Designing a minibinder for a Brevundimonas lipoprotein

The binder covers a surface of strands and arginine-rich loops on an ABC-type transport auxiliary lipoprotein family protein from an unclassified Brevundimonas. All structures and binding effects here come from computation, not from the laboratory.

Target sequence: MTGASFTRTALKLASAFAVTAALSGCALLSTPDPVQTYRFGGEAPEVVNSAVAARTVAVALRRIDFPEASKGDRILGITGTEAAYIGGARWISPAEVLFNDALEATFASRPDQVRLIGRREVGASTRVLSLDVTTFEARYDYAGAVPTVVISARARMVVLPERSVTSEQVFTVRQPATENRVSSIVAAFDIATRDLNTQLLEWTAGETD

Starting binder, 77 residues: SDPIEPFPPGDEPLYVLIDPPKSREEEEAIRRELRELRERSEKGYKAYLLMVDDDMAAIMFSRGLAREILEIIRRYQ

Computed backbone of the complex, before any changes:
Amino acid sequence: MTGASFTRTALKLASAFAVTAALSGCALLSTPDPVQTYRFGGEAPEVVNSAVAARTVAVALRRIDFPEASKGDRILGITGTEAAYIGGARWISPAEVLFNDALEATFASRPDQVRLIGRREVGASTRVLSLDVTTFEARYDYAGAVPTVVISARARMVVLPERSVTSEQVFTVRQPATENRVSSIVAAFDIATRDLNTQLLEWTAGETD
Amino acid sequence: SDPIEPFPPGDEPLYVLIDPPKSREEEEAIRRELRELRERSEKGYKAYLLMVDDDMAAIMFSRGLAREILEIIRRYQ
């Protein structure tokens, strides 16, 4: 009695495994559609007045902090309290890398205002720019809406040698996409990033006067 | 750490941004080298390690020590 019952149970379990394995194998044989990659901040602003002014102050840039949910190669969408990544799309590099590159390009376009310096560069600058990006997302009022890209960042100016914060500013940019389509959302991220970086540059220049 | 003393007249501080020392031992080694530079300087040149935060440190120094500071950076960075 026990041996016959065990044998029938084992056969049913083996059959379930075989069906599961076959379905998994079929999924592996099907190739999903390629994920489309995107970039923002790729077009550098035109360089204005490439001569460095004698009074231009160097500012060091600390590593930009980015929200964990947004910093990678996925495009974050937010609807109320729900978070999801936009399907079928990825950034070509982590968003934090694209944002940092766009920021540096914006500053490099105006060497007459502020010169960013990096690690192991020597300068007379007593100032360190710290940027904490707190929001980097496509925001939906409801499922299927045309989203608004929202980027928020807190900037702090730290003065050496005291290492104290002397100025602080929060920047928020809201840029509506033209449609609920990935290409339109990416364009909105591109516009919003340039807008925020331009405001940051102007603020930074005003703090070094 | 050592108190920061005034720089000599006409000696405007320079700054170089570095990664923070990898350990307390490396931090103390850098501080010791900078102290030796200050003590050996006949012109009263200064050099100090500043710990800014978890991502950044700086060396504040007299222009006259630039070669020595670059050598320290090369050894520790």
């Amino acid at each position: 009695m026990t041996g016959a019952s065990f044998t029938r149970t084992a056969l049913k379990l083996a059959s379930a495994f075989a069906v599961t394995a076959a379905l998994s194998g079929c999924a592996l044989l099907s190739t999903p559609d390629p994920v489309q990659t995107y970039r923002f901040g790729g077009e550098a602003p035109e360089v204005v007045n490439s001569a460095v002014a004698a009074r231009t102050v160097a500012v060091a840039l600390r590593r930009i902090d980015f929200p964990e949910a947004s910093k990678g190669d996925r495009i974050l969408g937010i609807t109320g309290t729900e978070a999801a990544y936009i399907g079928g799309a990825r950034w070509i590099s982590p968003a934090e890398v694209l944002f940092n590159d766009a920021l540096e390009a914006t500053f490099a376009s105006r060497p007459d205002q502020v010169r960013l310096i990096g690690r192991r560069e020597v300068g007379a600058s007593t100032r360190v720019l710290s940027l904490d990006v707190t929001t980097f997302e496509a925001r939906y009022d409801y499922a299927g809406a045309v989203p608004t890209v929202v980027i928020s960042a807190r900037a702090r100016m730290v003065v050496l040698p005291e290492r104290s914060v002397t100025s602080e500013q929060v920047f928020t940019v809201r840029q509506p996409a033209t449609e609920n389509r990935v290409s339109s959302i990416v364009a909105a991220f591109d516009i919003a990033t340039r807008d925020l970086n331009t405001q940051l540059l102007e603020w930074t220049a005003g703090e070094t006067d | 750490s050592d108190p920061i003393e005034p720089f000599p007249p006409g000696d405007e501080p320079l700054y170089v941004l570095i990664d923070p020392p990898k350990s307390r031992e490396e931090e103390e080694a850098i501080r010791r080298e900078l102290r030796e530079l200050r003590e050996r300087s006949e012109k009263g040149y200064k050099a100090y390690l500043l710990m800014v935060d978890d991502d950044m440190a700086a060396i504040m120094f007299s222009r006259g020590l630039a070669r020595e500071i670059l050598e320290i950076i090369r050894r520790y960075q």

Each trial edits the incumbent, the best design so far, and is compared with it.

Problem 1. Is L14K+Y15H a good or bad idea for binding? On the binder's first strand, L14 packs against target V122 and A124, and Y15 against T126 and L160.

Solution. A bad idea; predicted binding drops. K14 only grazes the target, and H15 keeps the backbone hydrogen bond to target G123 but loses T126. Reduced nonpolar contact at either position could be responsible.

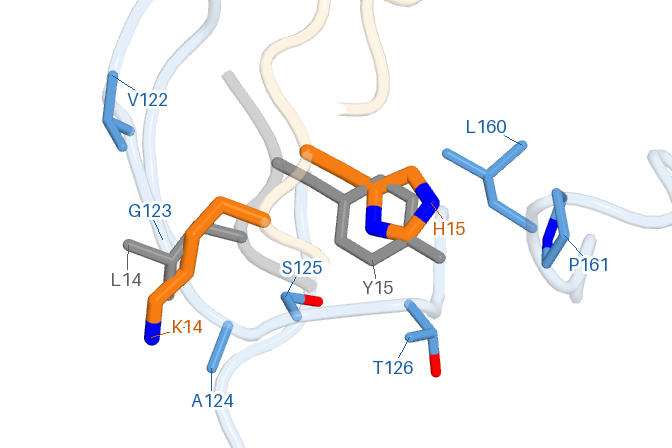
L14K+Y15H beside target V122, A124, T126 and L160, with old side chains gray, new ones orange and target residues blue. Each close-up shows one of several predicted models, with close polar atoms joined by dashes; some don't hold up in repeat predictions, and the text doesn't count them.

Problem 2. Does I73Y leave binding intact? I73, in the binder's second helix, rests against target R120.

Solution. No, it impairs predicted binding. Y73 still meets R120, but binder L17 loses its backbone hydrogen bond to that arginine, suggesting that the bulky ring disturbs the neighboring strand.

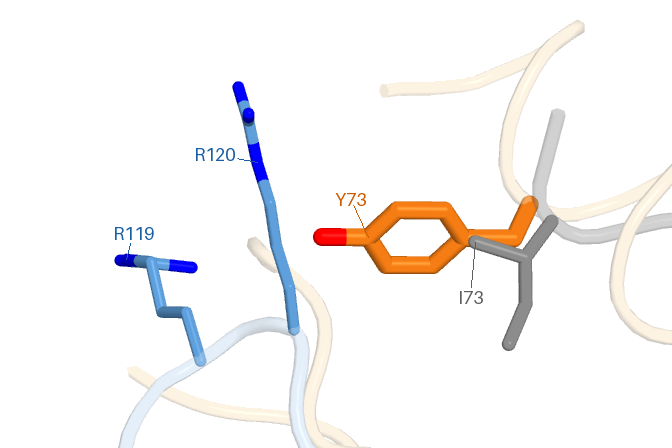
I73Y beside target R119 and R120.

Problem 3. Would discarding L17E mean missing a better binder? L17, on the first strand, lies against target A60 and R119.

Solution. No, computed binding declines. E17 keeps the backbone bond to target R120 but loses A60. Despite the arginines nearby, this spot seems to prefer nonpolar contact to a carboxylate.

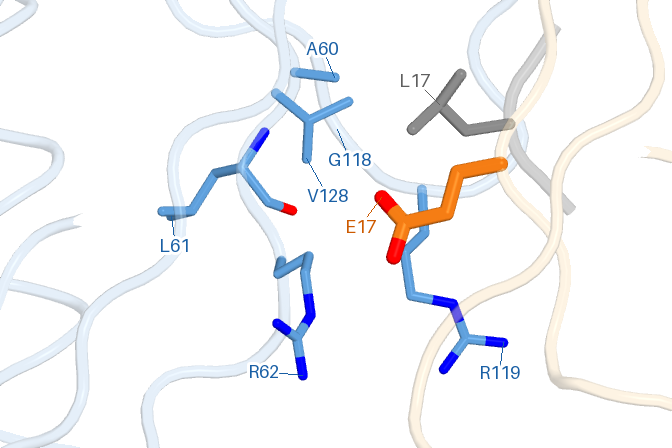
L17E near target A60, R62 and R119.

Problem 4. How does Y15G+M56L bind compared with the incumbent? Y15 covers target T126 and L160; M56, on the third strand, touches target R62, R119 and V128.

Solution. It is predicted to bind more weakly. L56 retains all three partners, while G15 keeps only its backbone bond. The missing ring is the likelier cause, though the edits are not separated.

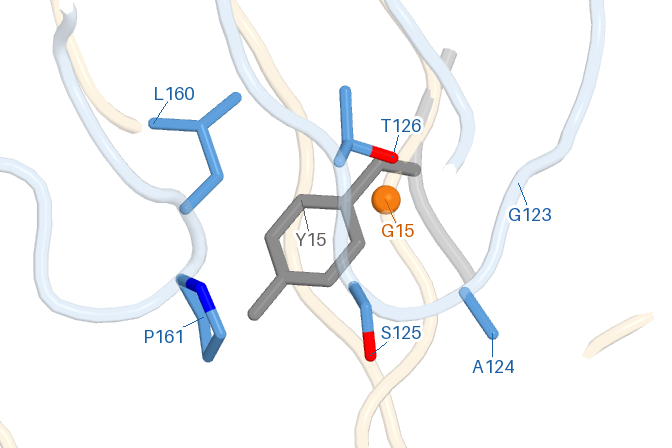
Y15G near target G123, T126 and L160.

Problem 5. Would binding be better or worse after L65F+I73V? Both lie in the second helix, where L65 has no lasting target contact and I73 touches target R120.

Solution. Better, by prediction, and both edits are carried forward. V73 still touches R120 and F65 still has no regular partner, so the contacts do not explain the gain or assign it to either edit.

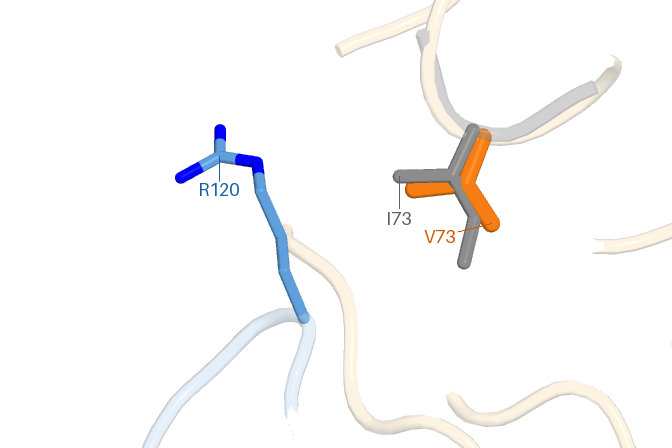
I73V beside target R120.

Problem 6. Is L17R+D55N better, worse or the same for binding? L17 now touches target A60, I117 and R119. D55, in a binder loop, forms salt bridges with target R63 and R119.

Solution. Far worse in the prediction, which finds no reliable bound arrangement. Adding a positive charge and removing a negative one plausibly both work against this arginine-rich surface.

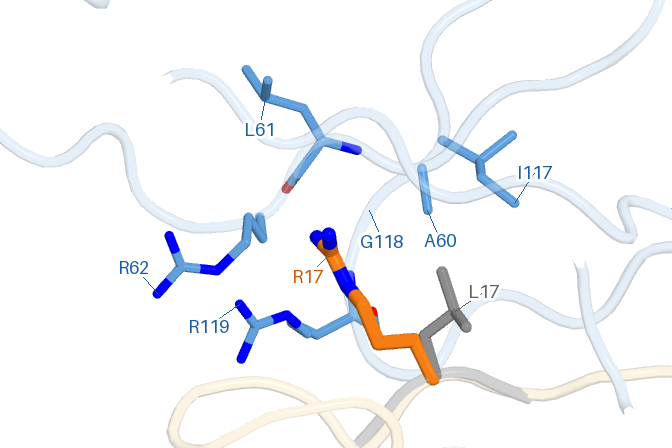
L17R, laid onto the earlier design's pose, near target A60, I117 and R119.

Problem 7. Is D53A+M56Q a good or bad idea? D53, on the second strand, forms a salt bridge with target R62; M56 contacts target A60, R62, R119 and V128.

Solution. A bad idea; predicted binding falls sharply. Both new residues merely brush R62. A salt bridge and the methionine's nonpolar packing vanish together, so either may contribute.

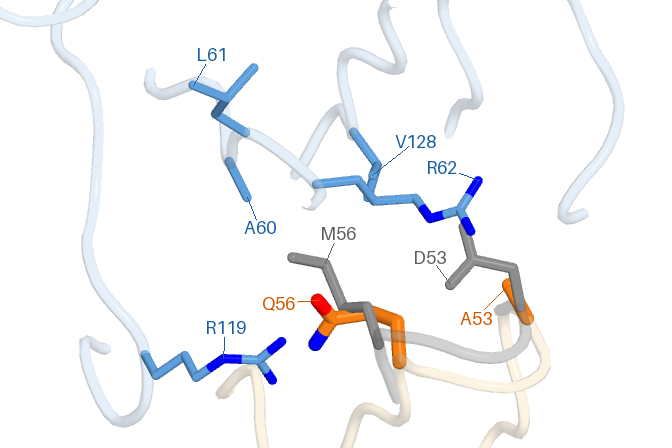
D53A+M56Q near target A60, R62, R119 and V128.

Problem 8. Does Y15A leave binding intact? Y15 lies across target S125, T126 and L160.

Solution. No, it greatly impairs modelled binding. A15 keeps the backbone bond to target G123 but loses all three side-chain contacts. This lone edit suggests that the ring supplies packing the backbone cannot replace.

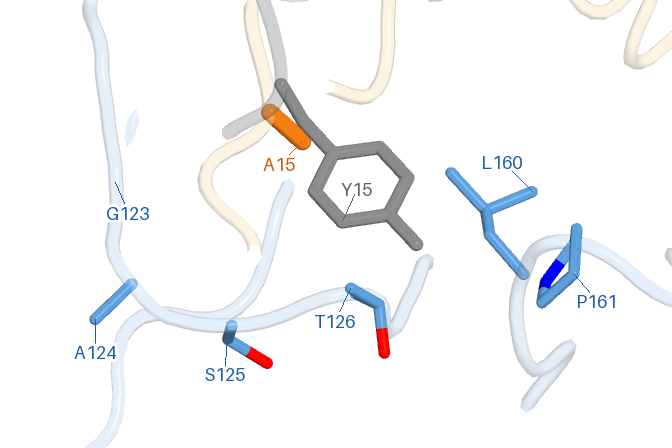
Y15A near target S125, T126 and L160.

Problem 9. Would setting aside L17E+L50I mean missing a better binder? L17 contacts target A60, I117 and R119; L50, on the second strand, contacts target P161 and R163.

Solution. No, predicted binding declines steeply. I50 keeps both partners. E17 gains a salt bridge to R119 but abandons A60 and I117, apparently a poor trade, consistent with the earlier result for L17E alone.

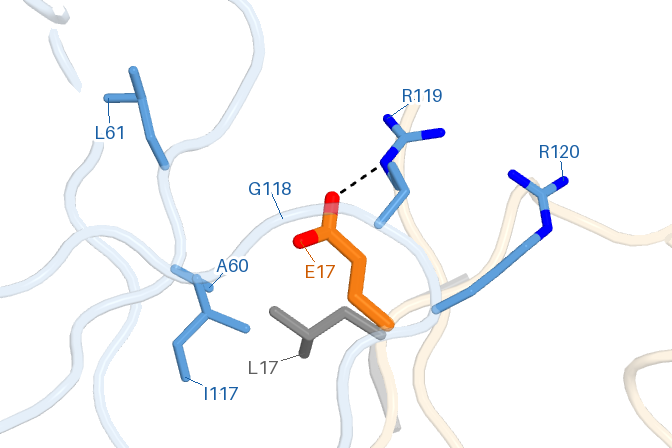
L17E near target A60, I117 and R119.

Problem 10. How does Y15R bind compared with the incumbent? Y15 rests on target S125, T126 and L160.

Solution. It is expected to bind much more weakly. R15 retains T126 and the backbone bond but loses S125 and L160. A flexible, charged chain seems a poor substitute for a flat ring here.

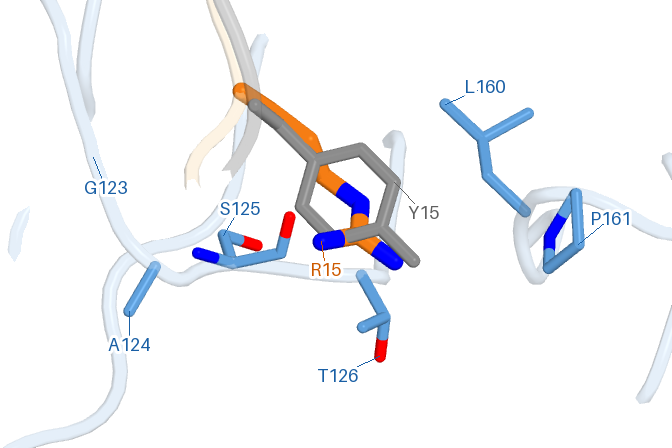
Y15R near target S125, T126 and L160.

Problem 11. Would binding be better or worse after L14A+L50G? L14 touches target V122, and L50 touches target P161 and R163.

Solution. Much worse, as modelled. A14 scarcely reaches the target, G50 loses steady contact, and the binder shifts, weakening the packing of its Y15 and L17. Besides removing side-chain contact, glycine may loosen the second strand.

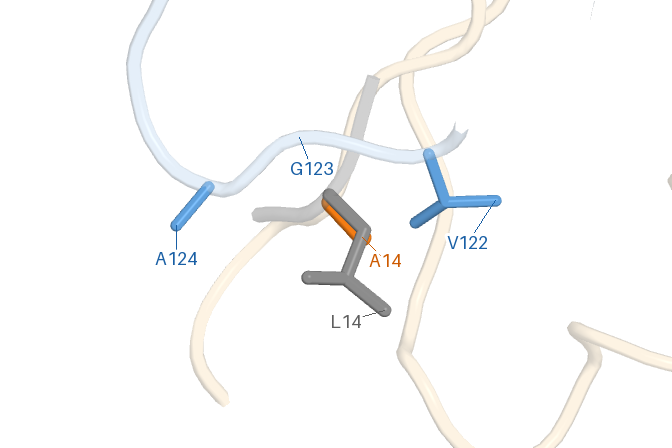
L14A near target V122, G123 and A124.

Problem 12. Is L17Y better, worse or the same for binding? L17 sits against target A60, I117 and R119.

Solution. Far better by prediction, and L17Y joins the incumbent. Y17 keeps A60 and I117, trades R119 for target V128 and L160, and adds a hydrogen bond to the backbone of target S125. The ring probably fills a nonpolar hollow more fully while its hydroxyl finds a polar partner.

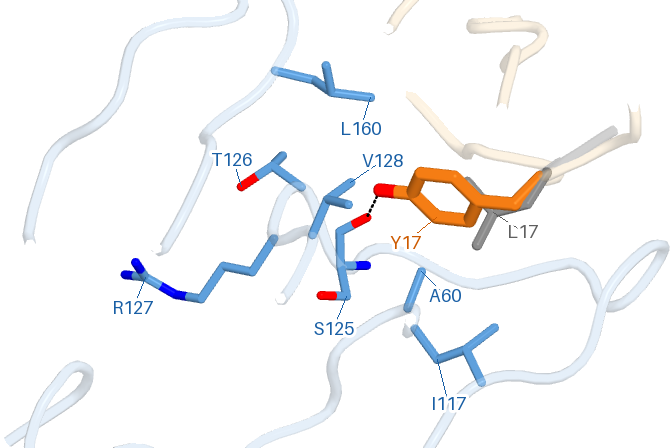
L17Y among target A60, I117, S125, V128 and L160.

Problem 13. Is M56R a good or bad idea? M56 packs against target A60, R62, R119 and V128.

Solution. A bad idea; computed binding drops heavily. The binder docks differently, with R56 forming a salt bridge to target E96 yet lying near the like charges of target R63 and K71. The original site, flanked by arginines, probably rejects another positive charge.

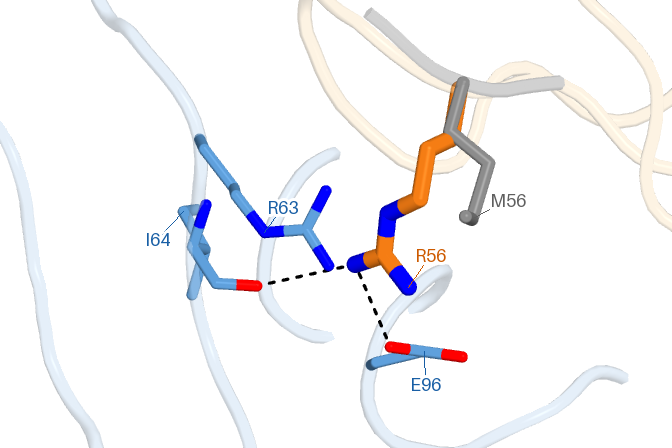
M56R near target R63, I64 and E96, with the old binder laid onto the new pose.

Problem 14. Does L14A+F61W leave binding intact? L14 contacts target V122 and A124, and F61, on the binder's third strand, also contacts V122.

Solution. No, predicted binding suffers. W61 still meets V122, but A14 only skims target G123. Lost leucine packing is a plausible cause, although the larger ring may share the blame.

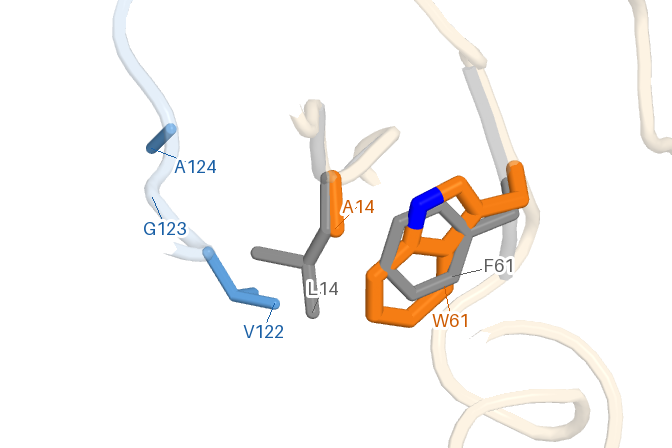
L14A+F61W near target V122, G123 and A124.

Problem 15. Would dropping L14F+D55H mean missing a better binder? L14 touches target V122 and A124; D55 pairs with target R63 and R119.

Solution. No, modelled binding declines. F14 keeps only V122. H55 touches target R62 and R63 and hydrogen-bonds to target D65, which probably fails to make up for the aspartate's salt bridges.

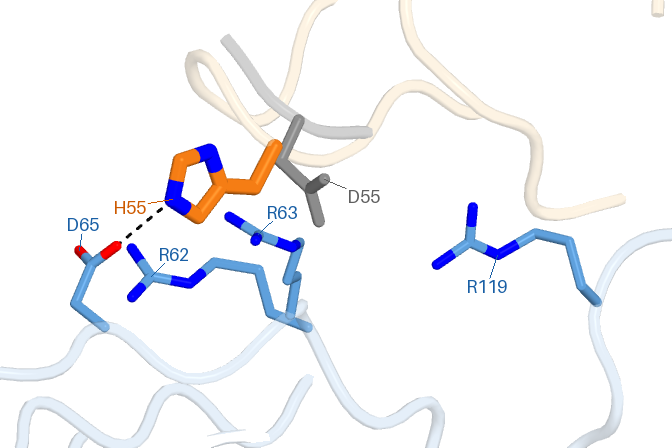
D55H near target R62, R63, D65 and R119.

Problem 16. How does L50A bind compared with the incumbent? L50 now lies against target L160 and P161.

Solution. It is predicted to bind about as well, and the incumbent stays. A50 makes only glancing contact with target P161 and R163, while binder M51 picks up L160. The leucine's bulk appears dispensable in this design.

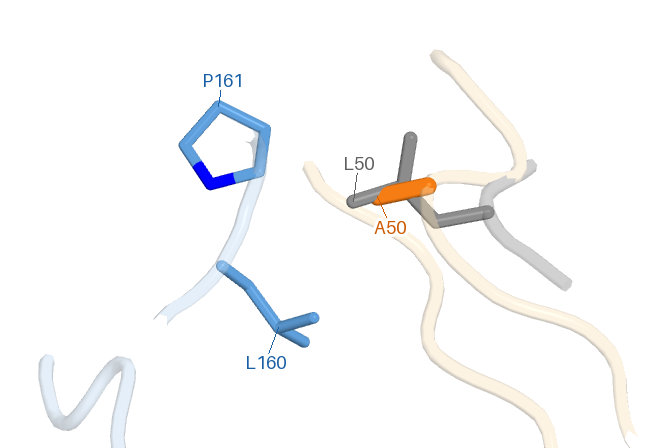
L50A near target L160 and P161.

Problem 17. Would binding be better or worse after K43D+D53S? K43, in a binder loop, has no persistent target contact; D53 forms a salt bridge with target R62.

Solution. Neither; predicted binding is similar, and the incumbent stays. D43 remains out of steady contact, and S53 touches R62 without a salt bridge. Binder D55 switches a bridge from target R63 to R62, perhaps compensating.

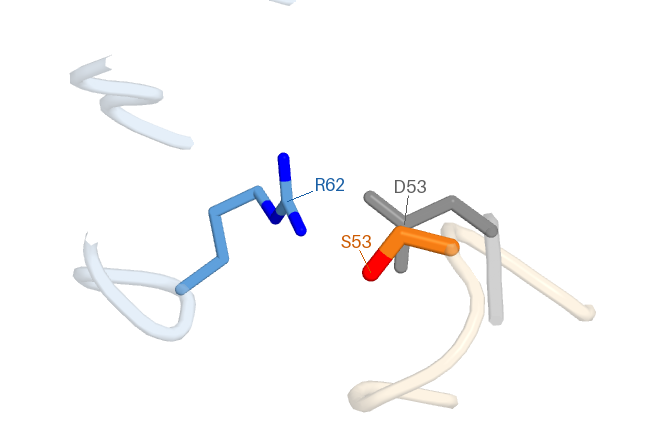
D53S beside target R62.

The best design overall carries L17Y+L65F+I73V. It is predicted to bind far better than the starting binder, with a confidently modelled interface.

Final sequence: SDPIEPFPPGDEPLYVYIDPPKSREEEEAIRRELRELRERSEKGYKAYLLMVDDDMAAIMFSRGFAREILEIVRRYQ

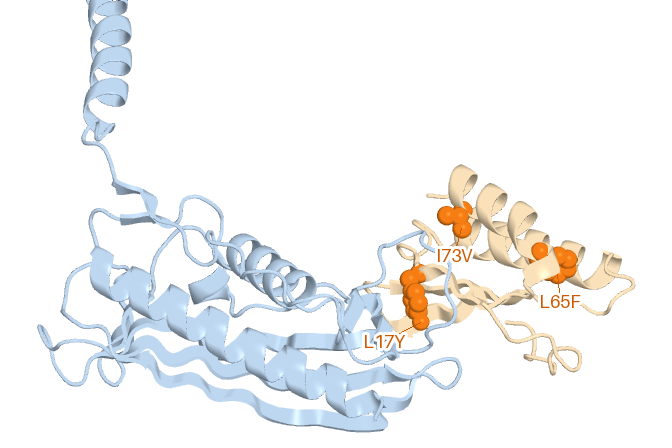
The final complex, with the target pale blue, the binder pale orange and side chains that differ from the start as orange spheres.

The predictions favor a first strand that makes backbone hydrogen bonds to target G123 and R120 and carries two tyrosines. Binder Y15 covers target T126 and L160, while Y17 reaches target A60, I117, V128 and L160 and bonds to the S125 backbone. Nonpolar support comes from binder L14 against target V122 and from M56 against target A60 and V128.

They also favor an acidic stretch at binder positions 53 to 55, facing target R62, R63 and R119. D55 seems worth keeping, though it is only ever changed alongside another edit, whereas position 53 can take serine, at least with K43D. Position 50 tolerates alanine, and position 73 suits a compact aliphatic side chain. The changes to avoid, on these predictions, are a small residue or arginine at 15, a charge at 17, arginine at 56 and tyrosine at 73.